The starting design was an 86-residue helical minibinder, modelled with its second helix lying against a 4'-phosphopantetheinyl transferase domain-containing protein from Chryseobacterium.

Target sequence: MKVISLPNDIHLLYTYADETKNGVAEDLANSFFGKKTIIEKGKNGEPFIKDSEYYISISHSRHLVICAVSRKPIGVDIEWKREIGEKCYSFINRLYGHIMPVYHVNDWVKLEALVKMLQLKLINAYQSEIDIGSVYFEEINIDDEYACAVCHKK

Starting binder sequence: MLGQLRGDLDRVWDMAERDPQAAIDDLMVIVVQLKMRGSPAYDRLIEWVARLAKDPGPPERIREAVRAIRVAVTRVEERERAEAAQ

Modelled complex:
């Protein structure tokens, strides 16, 4: 397990593992907190740690699994880099461009991290009023083959 | 993972008659998520959904696309499971 600590009590916990391996996120959380943690799913599938003051966000892509933990709402997304293409960006911006423009995979992971921080499904978010001026994003370079971003409130 | 995609596809299936434009927009979002997961079917699926956006036709046209996209979701899940088993 590797840990990146950011300001404002934000901790990124990551490891190389396949996304379908059971218990990787639990293993990361257990190792960081030094005790067994129970991660449950909410109505929208959002992970939360039972009986904890910490929020958790989980993302995986190919061989990377990452958790973000914080005492404030937090979202993280990681994606293995692919050529996205103009047509795909056009569709993304038609639906989500009023929230934030998306022209690079780094923008896409920021959008996903924002939606996770708000505990929304992406498919519902394009209909929502979202104030992007109330959040911060951090681009994280864990691995040059991956785009990774964290979203948290100001 | 993208476990919510199947539930989203079920909702699109039900919505295809009531609100075909919203159903098609939701299909676009699902297909974009498949692109991010490396689905080899993306180029074909996004063209299909783009044609639906221009001319939706009867609800059955949208539902046909839902069936094809559901197959693509399953193939991504199977590939990711197979990679995890190595």
């Amino acid at each position: 397990m590797k840990v990146i600590s950011l300001p404002n009590d934000i901790h990124l916990l990551y490891t190389y593992a396949d996304e379908t391996k059971n218990g990787v996120a639990e293993d990361l959380a257990n190792s960081f907190f030094g005790k067994k943690t129970i991660i449950e799913k909410g109505k929208n599938g959002e992970p939360f740690i039972k009986d904890s003051e910490y929020y958790i966000s989980i993302s995986h892509s190919r061989h990377l699994v990452i958790c973000a933990v914080s005492r404030k709402p937090i979202g993280v997304d990681i994606e293995w880099k692919r050529e996205i293409g103009e047509k795909c960006y056009s569709f993304i911006n038609r639906l989500y461009g009023h929230i934030m423009p998306v022209y690079h995979v780094n923008d896409w992971v920021k959008l996903e991290a924002l939606v996770k921080m708000l505990q929304l499904k992406l498919i519902n978010a394009y209909q929502s009023e979202i104030d992007i001026g109330s959040v911060y994003f951090e681009e994280i370079n864990i691995d040059d083959e991956y785009a990774c971003a964290v979203c948290h409130k100001k | 993972m993208l476990g919510q995609l199947r539930g989203d596809l079920d909702r699109v299936w039900d919505m295809a008659e009531r609100d075909p434009q919203a159903a098609i927009d939701d299909l676009m979002v699902i297909v974009v998520q498949l692109k991010m997961r490396g689905s080899p079917a993306y180029d074909r699926l996004i063209e299909w959904v783009a044609r639906l956006a221009k001319d939706p036709g009867p609800p059955e046209r949208i539902r046909e696309a839902v069936r094809a996209i559901r197959v693509a979701v399953t193939r991504v899940e199977e590939r990711e499971r197979a990679e995890a088993a190595q």

Along helix 2, the binder's Met28, Val29, Val32 and Met36 met a largely nonpolar target surface that included Ile84, Phe91, Trp108, Leu122 and Ile123. Around it, binder Asp8, Asp25 and Arg37 formed salt bridges with target Lys121, Arg94 and Glu19, respectively. All structures and effects on binding described here were computed, not measured. Each step introduced mutations into the best design so far, called the parent sequence.

The first step was D8A/V29A. Asp8, in helix 1, had paired with target Lys121 and touched Ile123, while Val29 had nestled among the target's Tyr96, Leu122, Ile123 and Tyr126. The variant was predicted to bind worse. It could not be placed reliably on the target, so its contacts were unknown, but alanine would supply neither the charge nor the branched bulk of the original residues.

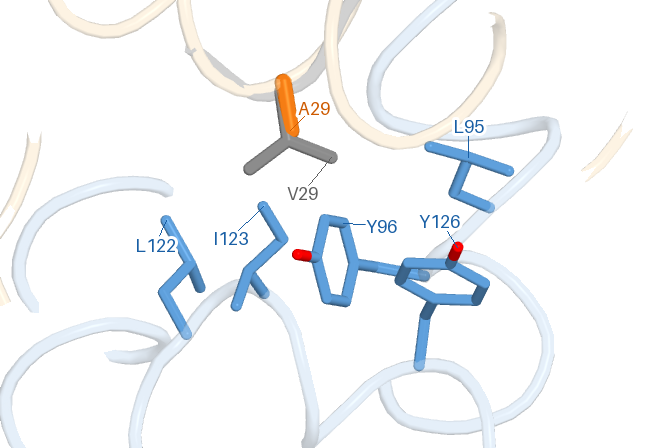
V29A overlaid on the parent's pose, with the old side chain gray, the new one orange, and target Leu95, Tyr96, Leu122, Ile123 and Tyr126 blue. Here and below, any dashes link polar atoms that lie close in one sampled model; some don't hold up in repeat predictions, and the text doesn't count them.

Next came M36V/A50G. Met36 had packed against target Ile84 and Trp108 and made a backbone hydrogen bond with Arg82; Ala50, in helix 3, had only grazed target Phe91. These mutations were predicted to be deleterious, and no dependable binding mode emerged. Valine may have lacked methionine's reach, and both valine and glycine favor helices less than the residues they replaced.

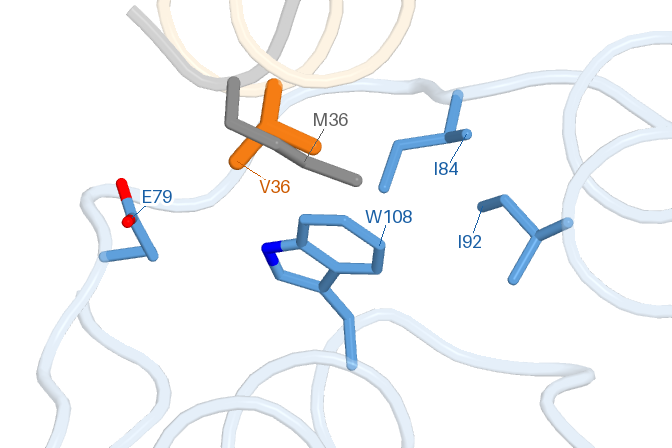
M36V beside target Glu79, Ile84, Ile92 and Trp108.

D25F/R37V replaced charged residues of helix 2. Asp25 had paired with target Arg94 while touching Leu95 and Tyr126, and Arg37 had paired with target Glu19. Predicted affinity decreased. The binder's position became uncertain, possibly because added nonpolar surface could not make up for the missing salt bridges.

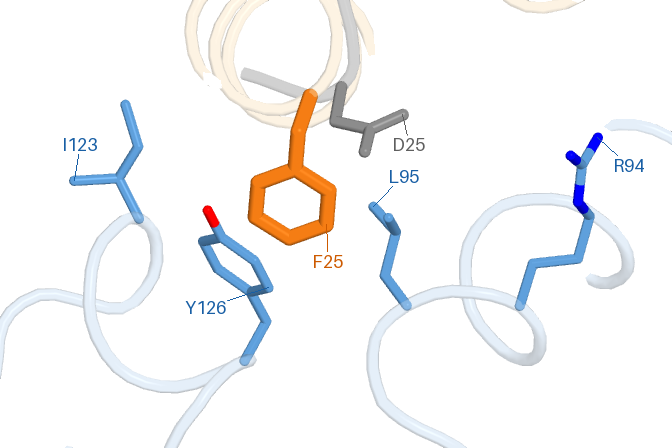
D25F with target Arg94, Leu95, Ile123 and Tyr126.

M36N/E80H changed the methionine resting on target Ile84 and Trp108, along with Glu80 of helix 4, which lay near the like-charged target Glu19. The pair was predicted to destabilize the complex. No trustworthy pose was available, but a short, polar asparagine would plausibly suit that nonpolar patch poorly, whatever repulsion the histidine relieved.

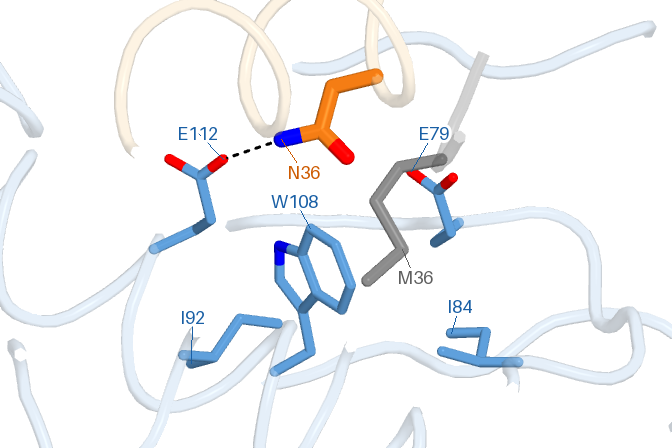
M36N among target Glu79, Ile84, Ile92, Trp108 and Glu112.

In D25L/M36E, the aspartate paired with target Arg94 became nonpolar, and the methionine on target Ile84 and Trp108 became acidic. This combination was predicted to be damaging and left the docking unresolved. Losing a salt bridge and pressing a carboxylate against hydrophobic side chains could each have contributed.

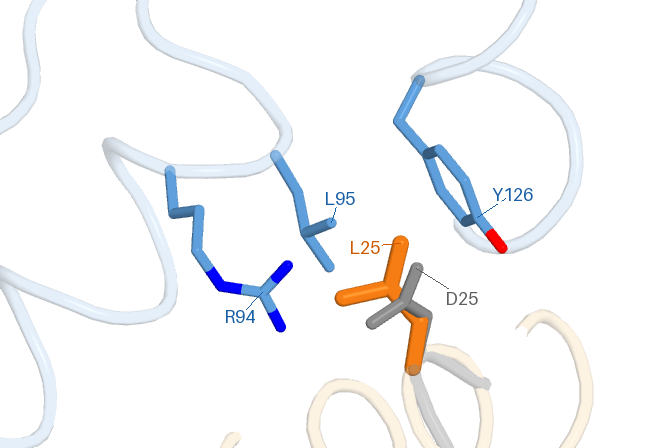
D25L superimposed on the parent's pose, near target Arg94, Leu95 and Tyr126.

V29A/I30P altered neighbors in the middle of helix 2. Both had touched target Ile123, with Val29 also reaching the target's Tyr96, Leu122 and Tyr126. The variant was predicted to bind worse and had no well-defined placement. Proline lacks the amide hydrogen that a helix needs and may have distorted this one, while alanine offered less packing surface.

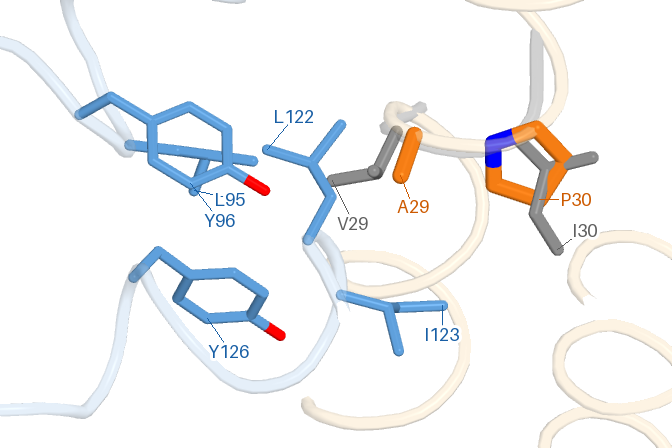
V29A/I30P laid onto the parent's pose, with target Leu95, Tyr96, Leu122, Ile123 and Tyr126.

A22Y/D25H put rings near the start of helix 2, where Ala22 had brushed target Tyr126 and Asp25 had bridged to target Arg94. Predicted affinity fell, and the new contacts could not be established. Histidine cannot provide a negative charge for the arginine, which offered one explanation; crowding by the new tyrosine offered another.

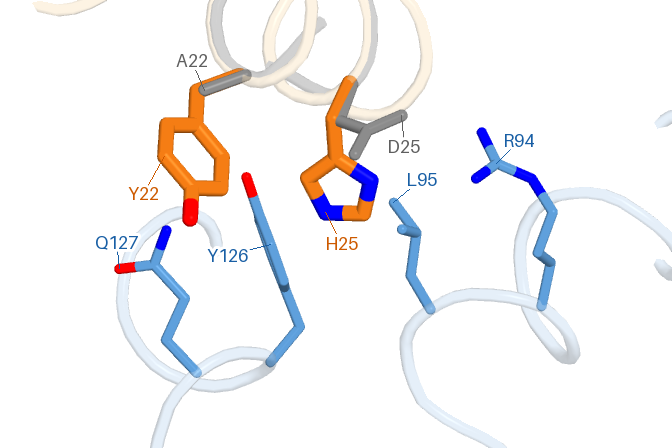
A22Y/D25H overlaid on the parent's pose, beside target Arg94, Leu95, Tyr126 and Gln127.

M28A/I30V shortened Met28, which had lain against target Phe91 and Arg94, and Ile30, which had touched target Ile123. The step was predicted to be deleterious. Reduced hydrophobic contact was a reasonable guess at the cause, although no reliable pose supported it.

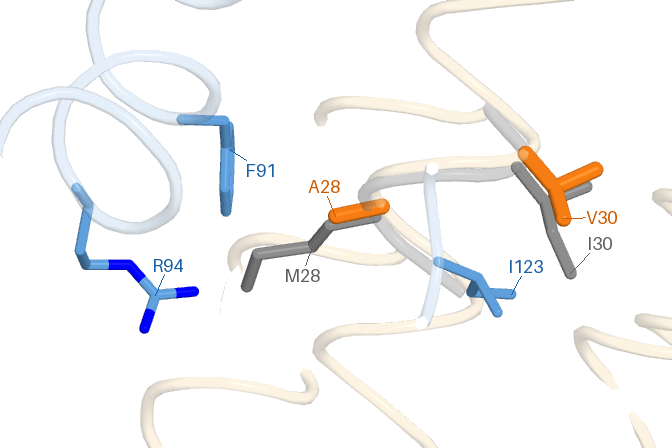
M28A/I30V with target Phe91, Arg94 and Ile123.

D25Y/D26E changed adjacent aspartates. Asp25 was the partner of target Arg94, whereas Asp26 had touched target Ile123 and hydrogen-bonded to Tyr126. Together the mutations were predicted to destabilize the complex, whose arrangement became unclear. Every variant that removed the charge at position 25 had fared worse, suggesting that its salt bridge mattered, though each carried a second mutation.

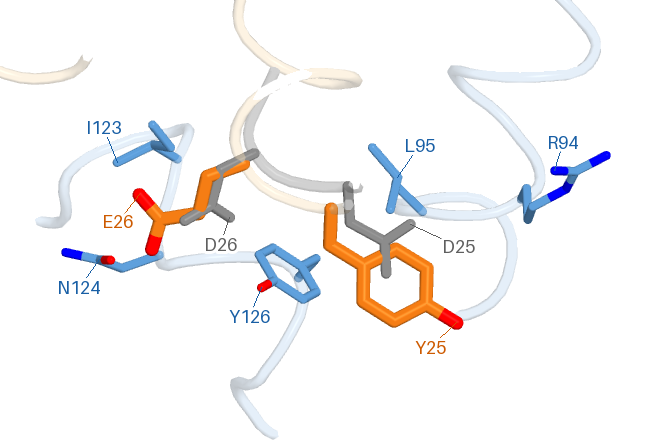
D25Y/D26E near target Arg94, Leu95, Ile123, Asn124 and Tyr126.

A22Q/Y42F was also made on the starting design. Ala22 had scarcely reached target Tyr126, and Tyr42, in helix 3, had rested on target Cys88. Predicted affinity increased greatly, and this variant became the parent sequence. Gln22 hydrogen-bonded to target Tyr126, while Phe42 kept no steady contact with the target. Elsewhere, binder Val31 and Val32 gained packing against target Phe91, and binder Gln4 hydrogen-bonded to the backbone of target Asn44. Glutamine's longer, polar side chain may have anchored helix 2, and removing the tyrosine hydroxyl may have let the binder settle differently, but their contributions could not be separated.

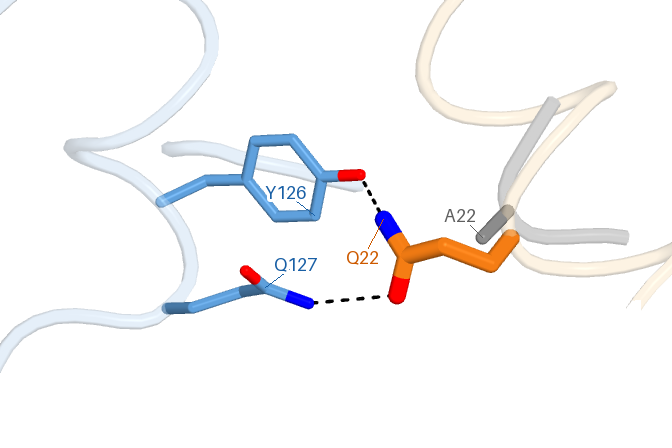
A22Q with target Tyr126 and Gln127.

M28K/A50N followed. In the new parent sequence, Met28 lay against target Phe91, Arg94 and Leu95, and Ala50 also packed against that phenylalanine. The mutations were predicted to be strongly deleterious. Lys28 retained only target Phe91, and Asn50 merely skimmed it and Arg94. Binder Arg37 gained a backbone hydrogen bond with target Arg82, but binder Ile46, Met36 and Gln4 lost their contacts with target Phe91, Glu79 and Asn44, respectively. A larger, polar residue at position 50 may have disturbed the fit of helix 3.

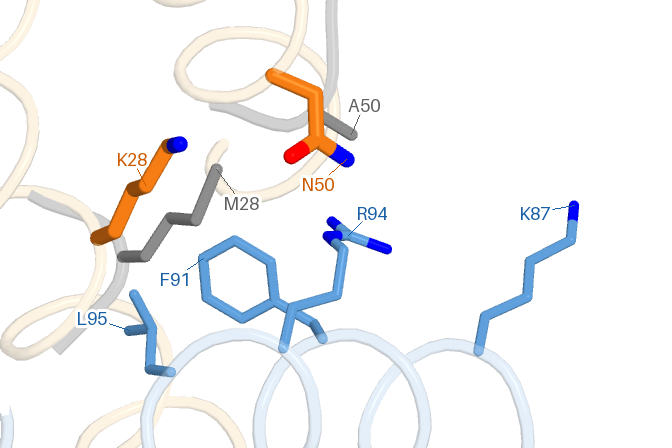
M28K/A50N beside target Lys87, Phe91, Arg94 and Leu95.

E80F/A84L placed larger hydrophobic groups on helix 4, where Glu80 and Ala84 both touched target Thr20. The change was predicted to be neutral and was not kept. Phe80 packed against target Glu19 and Thr20, while Leu84 made only glancing contact with the threonine. The gain and loss may have cancelled, or this edge of the interface may have contributed little.

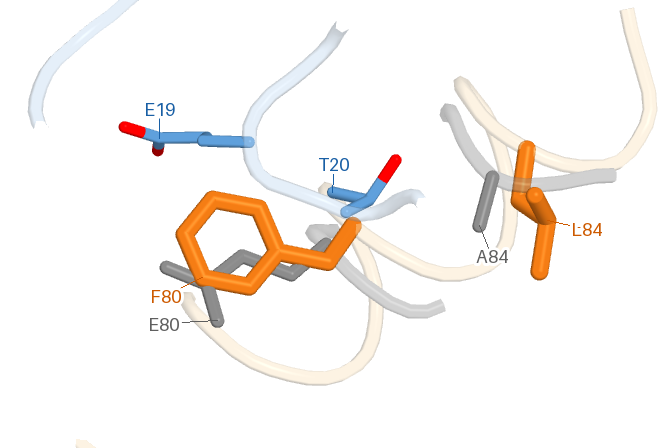
E80F/A84L with target Glu19 and Thr20.

V29I/K35F enlarged the valine enclosed by target Tyr96, Leu122, Ile123 and Tyr126. It also replaced Lys35, which had touched target Ile84 and made a backbone hydrogen bond with Arg82. The variant was predicted to bind far worse. Yet Ile29 added target Leu95, Phe35 packed against target Ile84 and Cys88, and binder Phe42 also reached that cysteine. The hydrogen bond at position 35 disappeared, as did binder Asp25's contact with target Tyr126. These changes did not readily explain so large a decline, and showed that added packing need not improve a prediction.

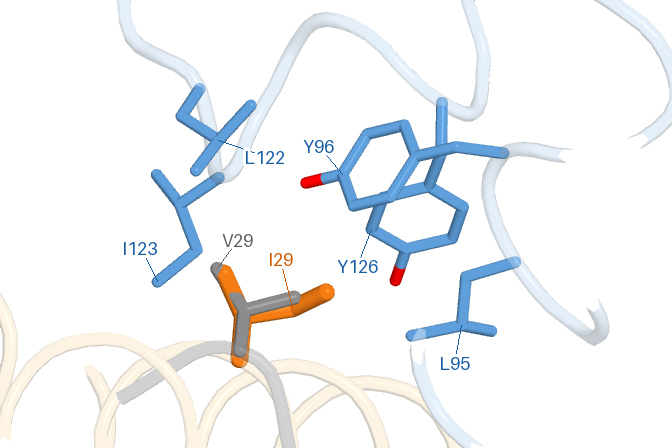
V29I among target Leu95, Tyr96, Leu122, Ile123 and Tyr126.

D8E/Q21Y lengthened the acid that paired with target Lys121 and touched Ile123, and replaced Gln21, which had hardly contacted target Arg94. Predicted affinity dropped sharply, with no credible pose remaining. Since glutamate preserved the charge, the geometry at position 8 may have mattered, or the bulky tyrosine may have been responsible.

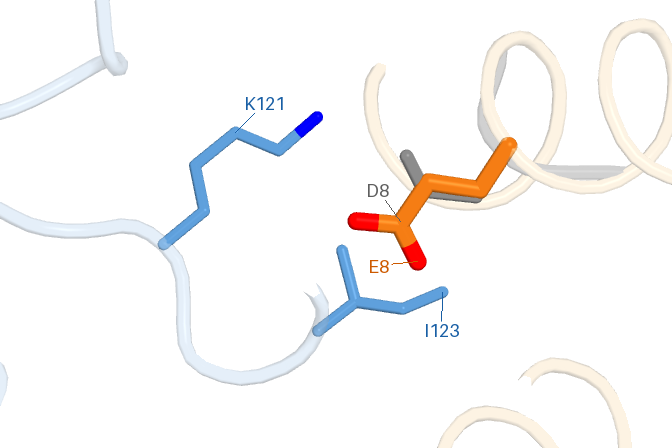
D8E superimposed on the parent's pose, with target Lys121 and Ile123.

D26E/M28K combined mutations previously seen with other partners. Asp26 had touched target Ile123 and hydrogen-bonded to Tyr126; Met28 had covered target Phe91, Arg94 and Leu95. This pairing was predicted to be beneficial, and the variant became the parent sequence. Glu26 kept the aspartate's interactions and added packing against target Tyr126. Lys28 still touched target Phe91, although it lay near the like-charged Arg94. Binder Asp25 shifted its packing from target Tyr126 to Arg94, binder Val29 shifted from target Tyr96 to Ile92, and binder Gln4 lost its bond to target Asn44.

Glutamate's extra reach may have improved the fit, while lysine's aliphatic stem partly stood in for methionine. The earlier setbacks with these mutations therefore probably reflected their companions, D25Y and A50N, or the surrounding sequence.

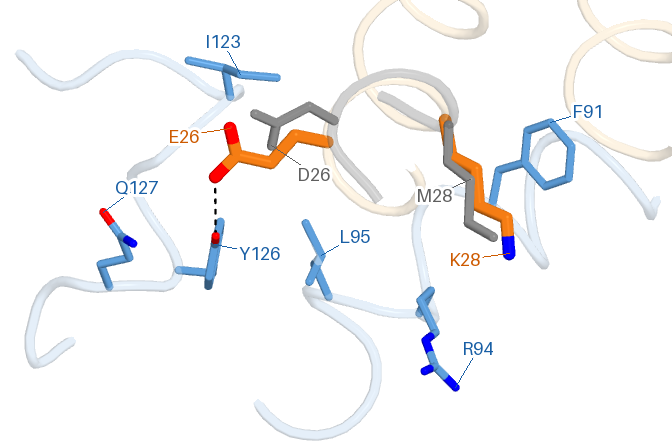
D26E/M28K with target Phe91, Arg94, Leu95, Ile123, Tyr126 and Gln127.

V29K/I30M changed Val29, now seated against target Ile92, Leu122 and Ile123, and Ile30, which also touched target Ile123. The step was predicted to be severely damaging, and the binder could no longer be positioned with confidence. Burying a charged lysine among nonpolar residues was the likeliest cause, though the methionine could have contributed.

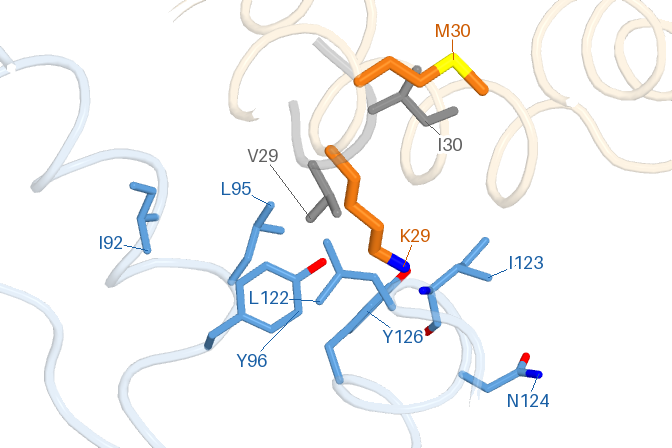
V29K/I30M near target Ile92, Leu95, Tyr96, Leu122, Ile123, Asn124 and Tyr126.

Q4R/Q22R replaced Gln4, which made a backbone hydrogen bond with target Lys121, and Gln22, which hydrogen-bonded to target Tyr126. The arginines were predicted to be tolerated, with no clear gain, so the parent sequence stayed. Arg4 only brushed target Gly45 and Lys121, while Arg22 packed against target Tyr126. That packing may have compensated for the lost hydrogen bonds, neither of which appeared essential.

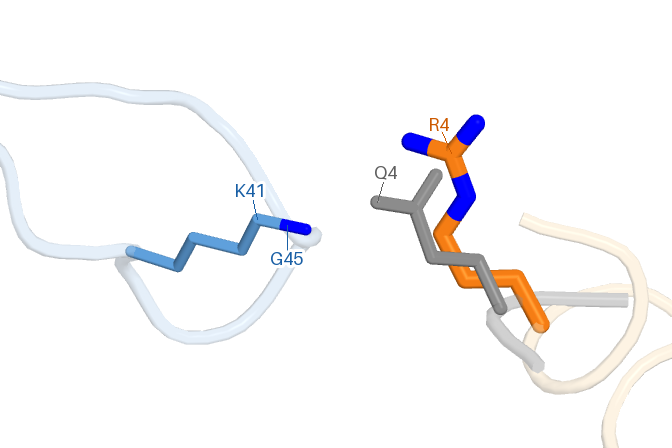
Q4R with target Lys41 and Gly45.

D8A/E26D removed the acid that engaged target Lys121 and Ile123, and shortened the glutamate lying against target Ile123 and Tyr126. The variant was predicted to bind worse and was set aside. Ala8 only grazed target Ile123, and Asp26 kept the hydrogen bond to target Tyr126 without packing against it. Binder Gln22, Asp25 and Lys28 gained contacts with target Gln127, Tyr126 and Leu95, respectively, but Asp25 lost target Arg94 and Val29 lost target Ile92. The missing salt bridges at positions 8 and 25 probably outweighed the gains.

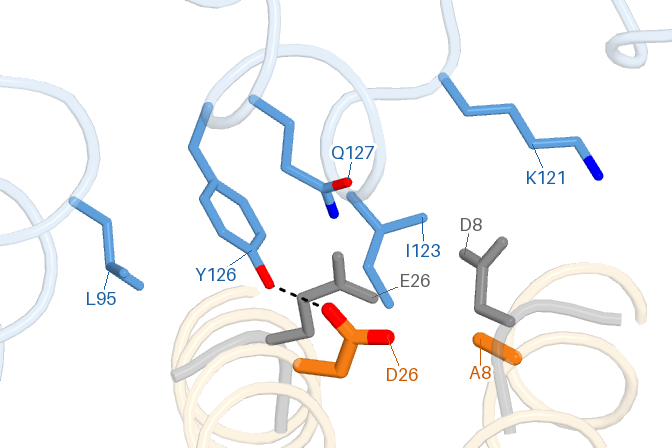
D8A/E26D beside target Leu95, Lys121, Ile123, Tyr126 and Gln127.

The best design overall carried A22Q/D26E/M28K/Y42F. It had a confidently modelled interface and was predicted to bind far better than the starting design.

Final binder sequence: MLGQLRGDLDRVWDMAERDPQQAIDELKVIVVQLKMRGSPAFDRLIEWVARLAKDPGPPERIREAVRAIRVAVTRVEERERAEAAQ

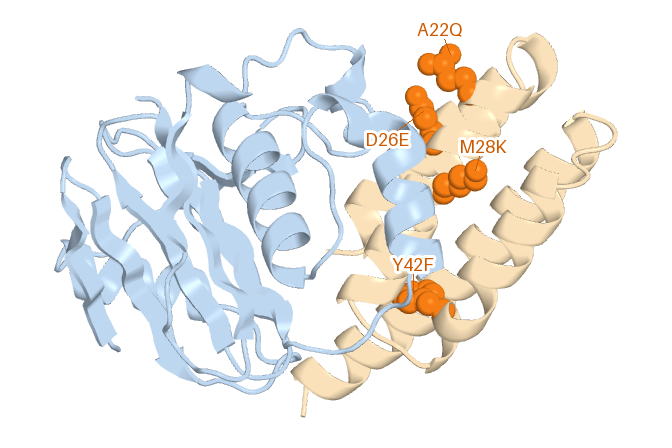
The final complex, with the target pale blue, the binder pale orange and the side chains that differ from the start as orange spheres.

For this target, the predictions favored a nonpolar core on helix 2: Val29 and Ile30 against target Ile123, Val31 and Val32 against target Phe91, and a long, flexible Met36 against target Ile84 and Trp108. From helix 3, Ile46, Val49 and a small Ala50 also covered target Phe91, while Glu47 paired with target Lys87. Around the core, they favored aspartates at binder positions 8 and 25, facing target Lys121 and Arg94, and side chains at 22 and 26 long enough to engage target Tyr126. Gln22 was favored together with Phe42, and Glu26 together with Lys28.

Because mutations came in pairs, the lessons for single positions remained inferences. The predictions argued against removing those aspartates, placing proline within helix 2, shortening Met36 or making it polar, and replacing Ala50 with glycine or asparagine. At position 29, they favored designs that kept valine over those with a smaller, larger or charged side chain.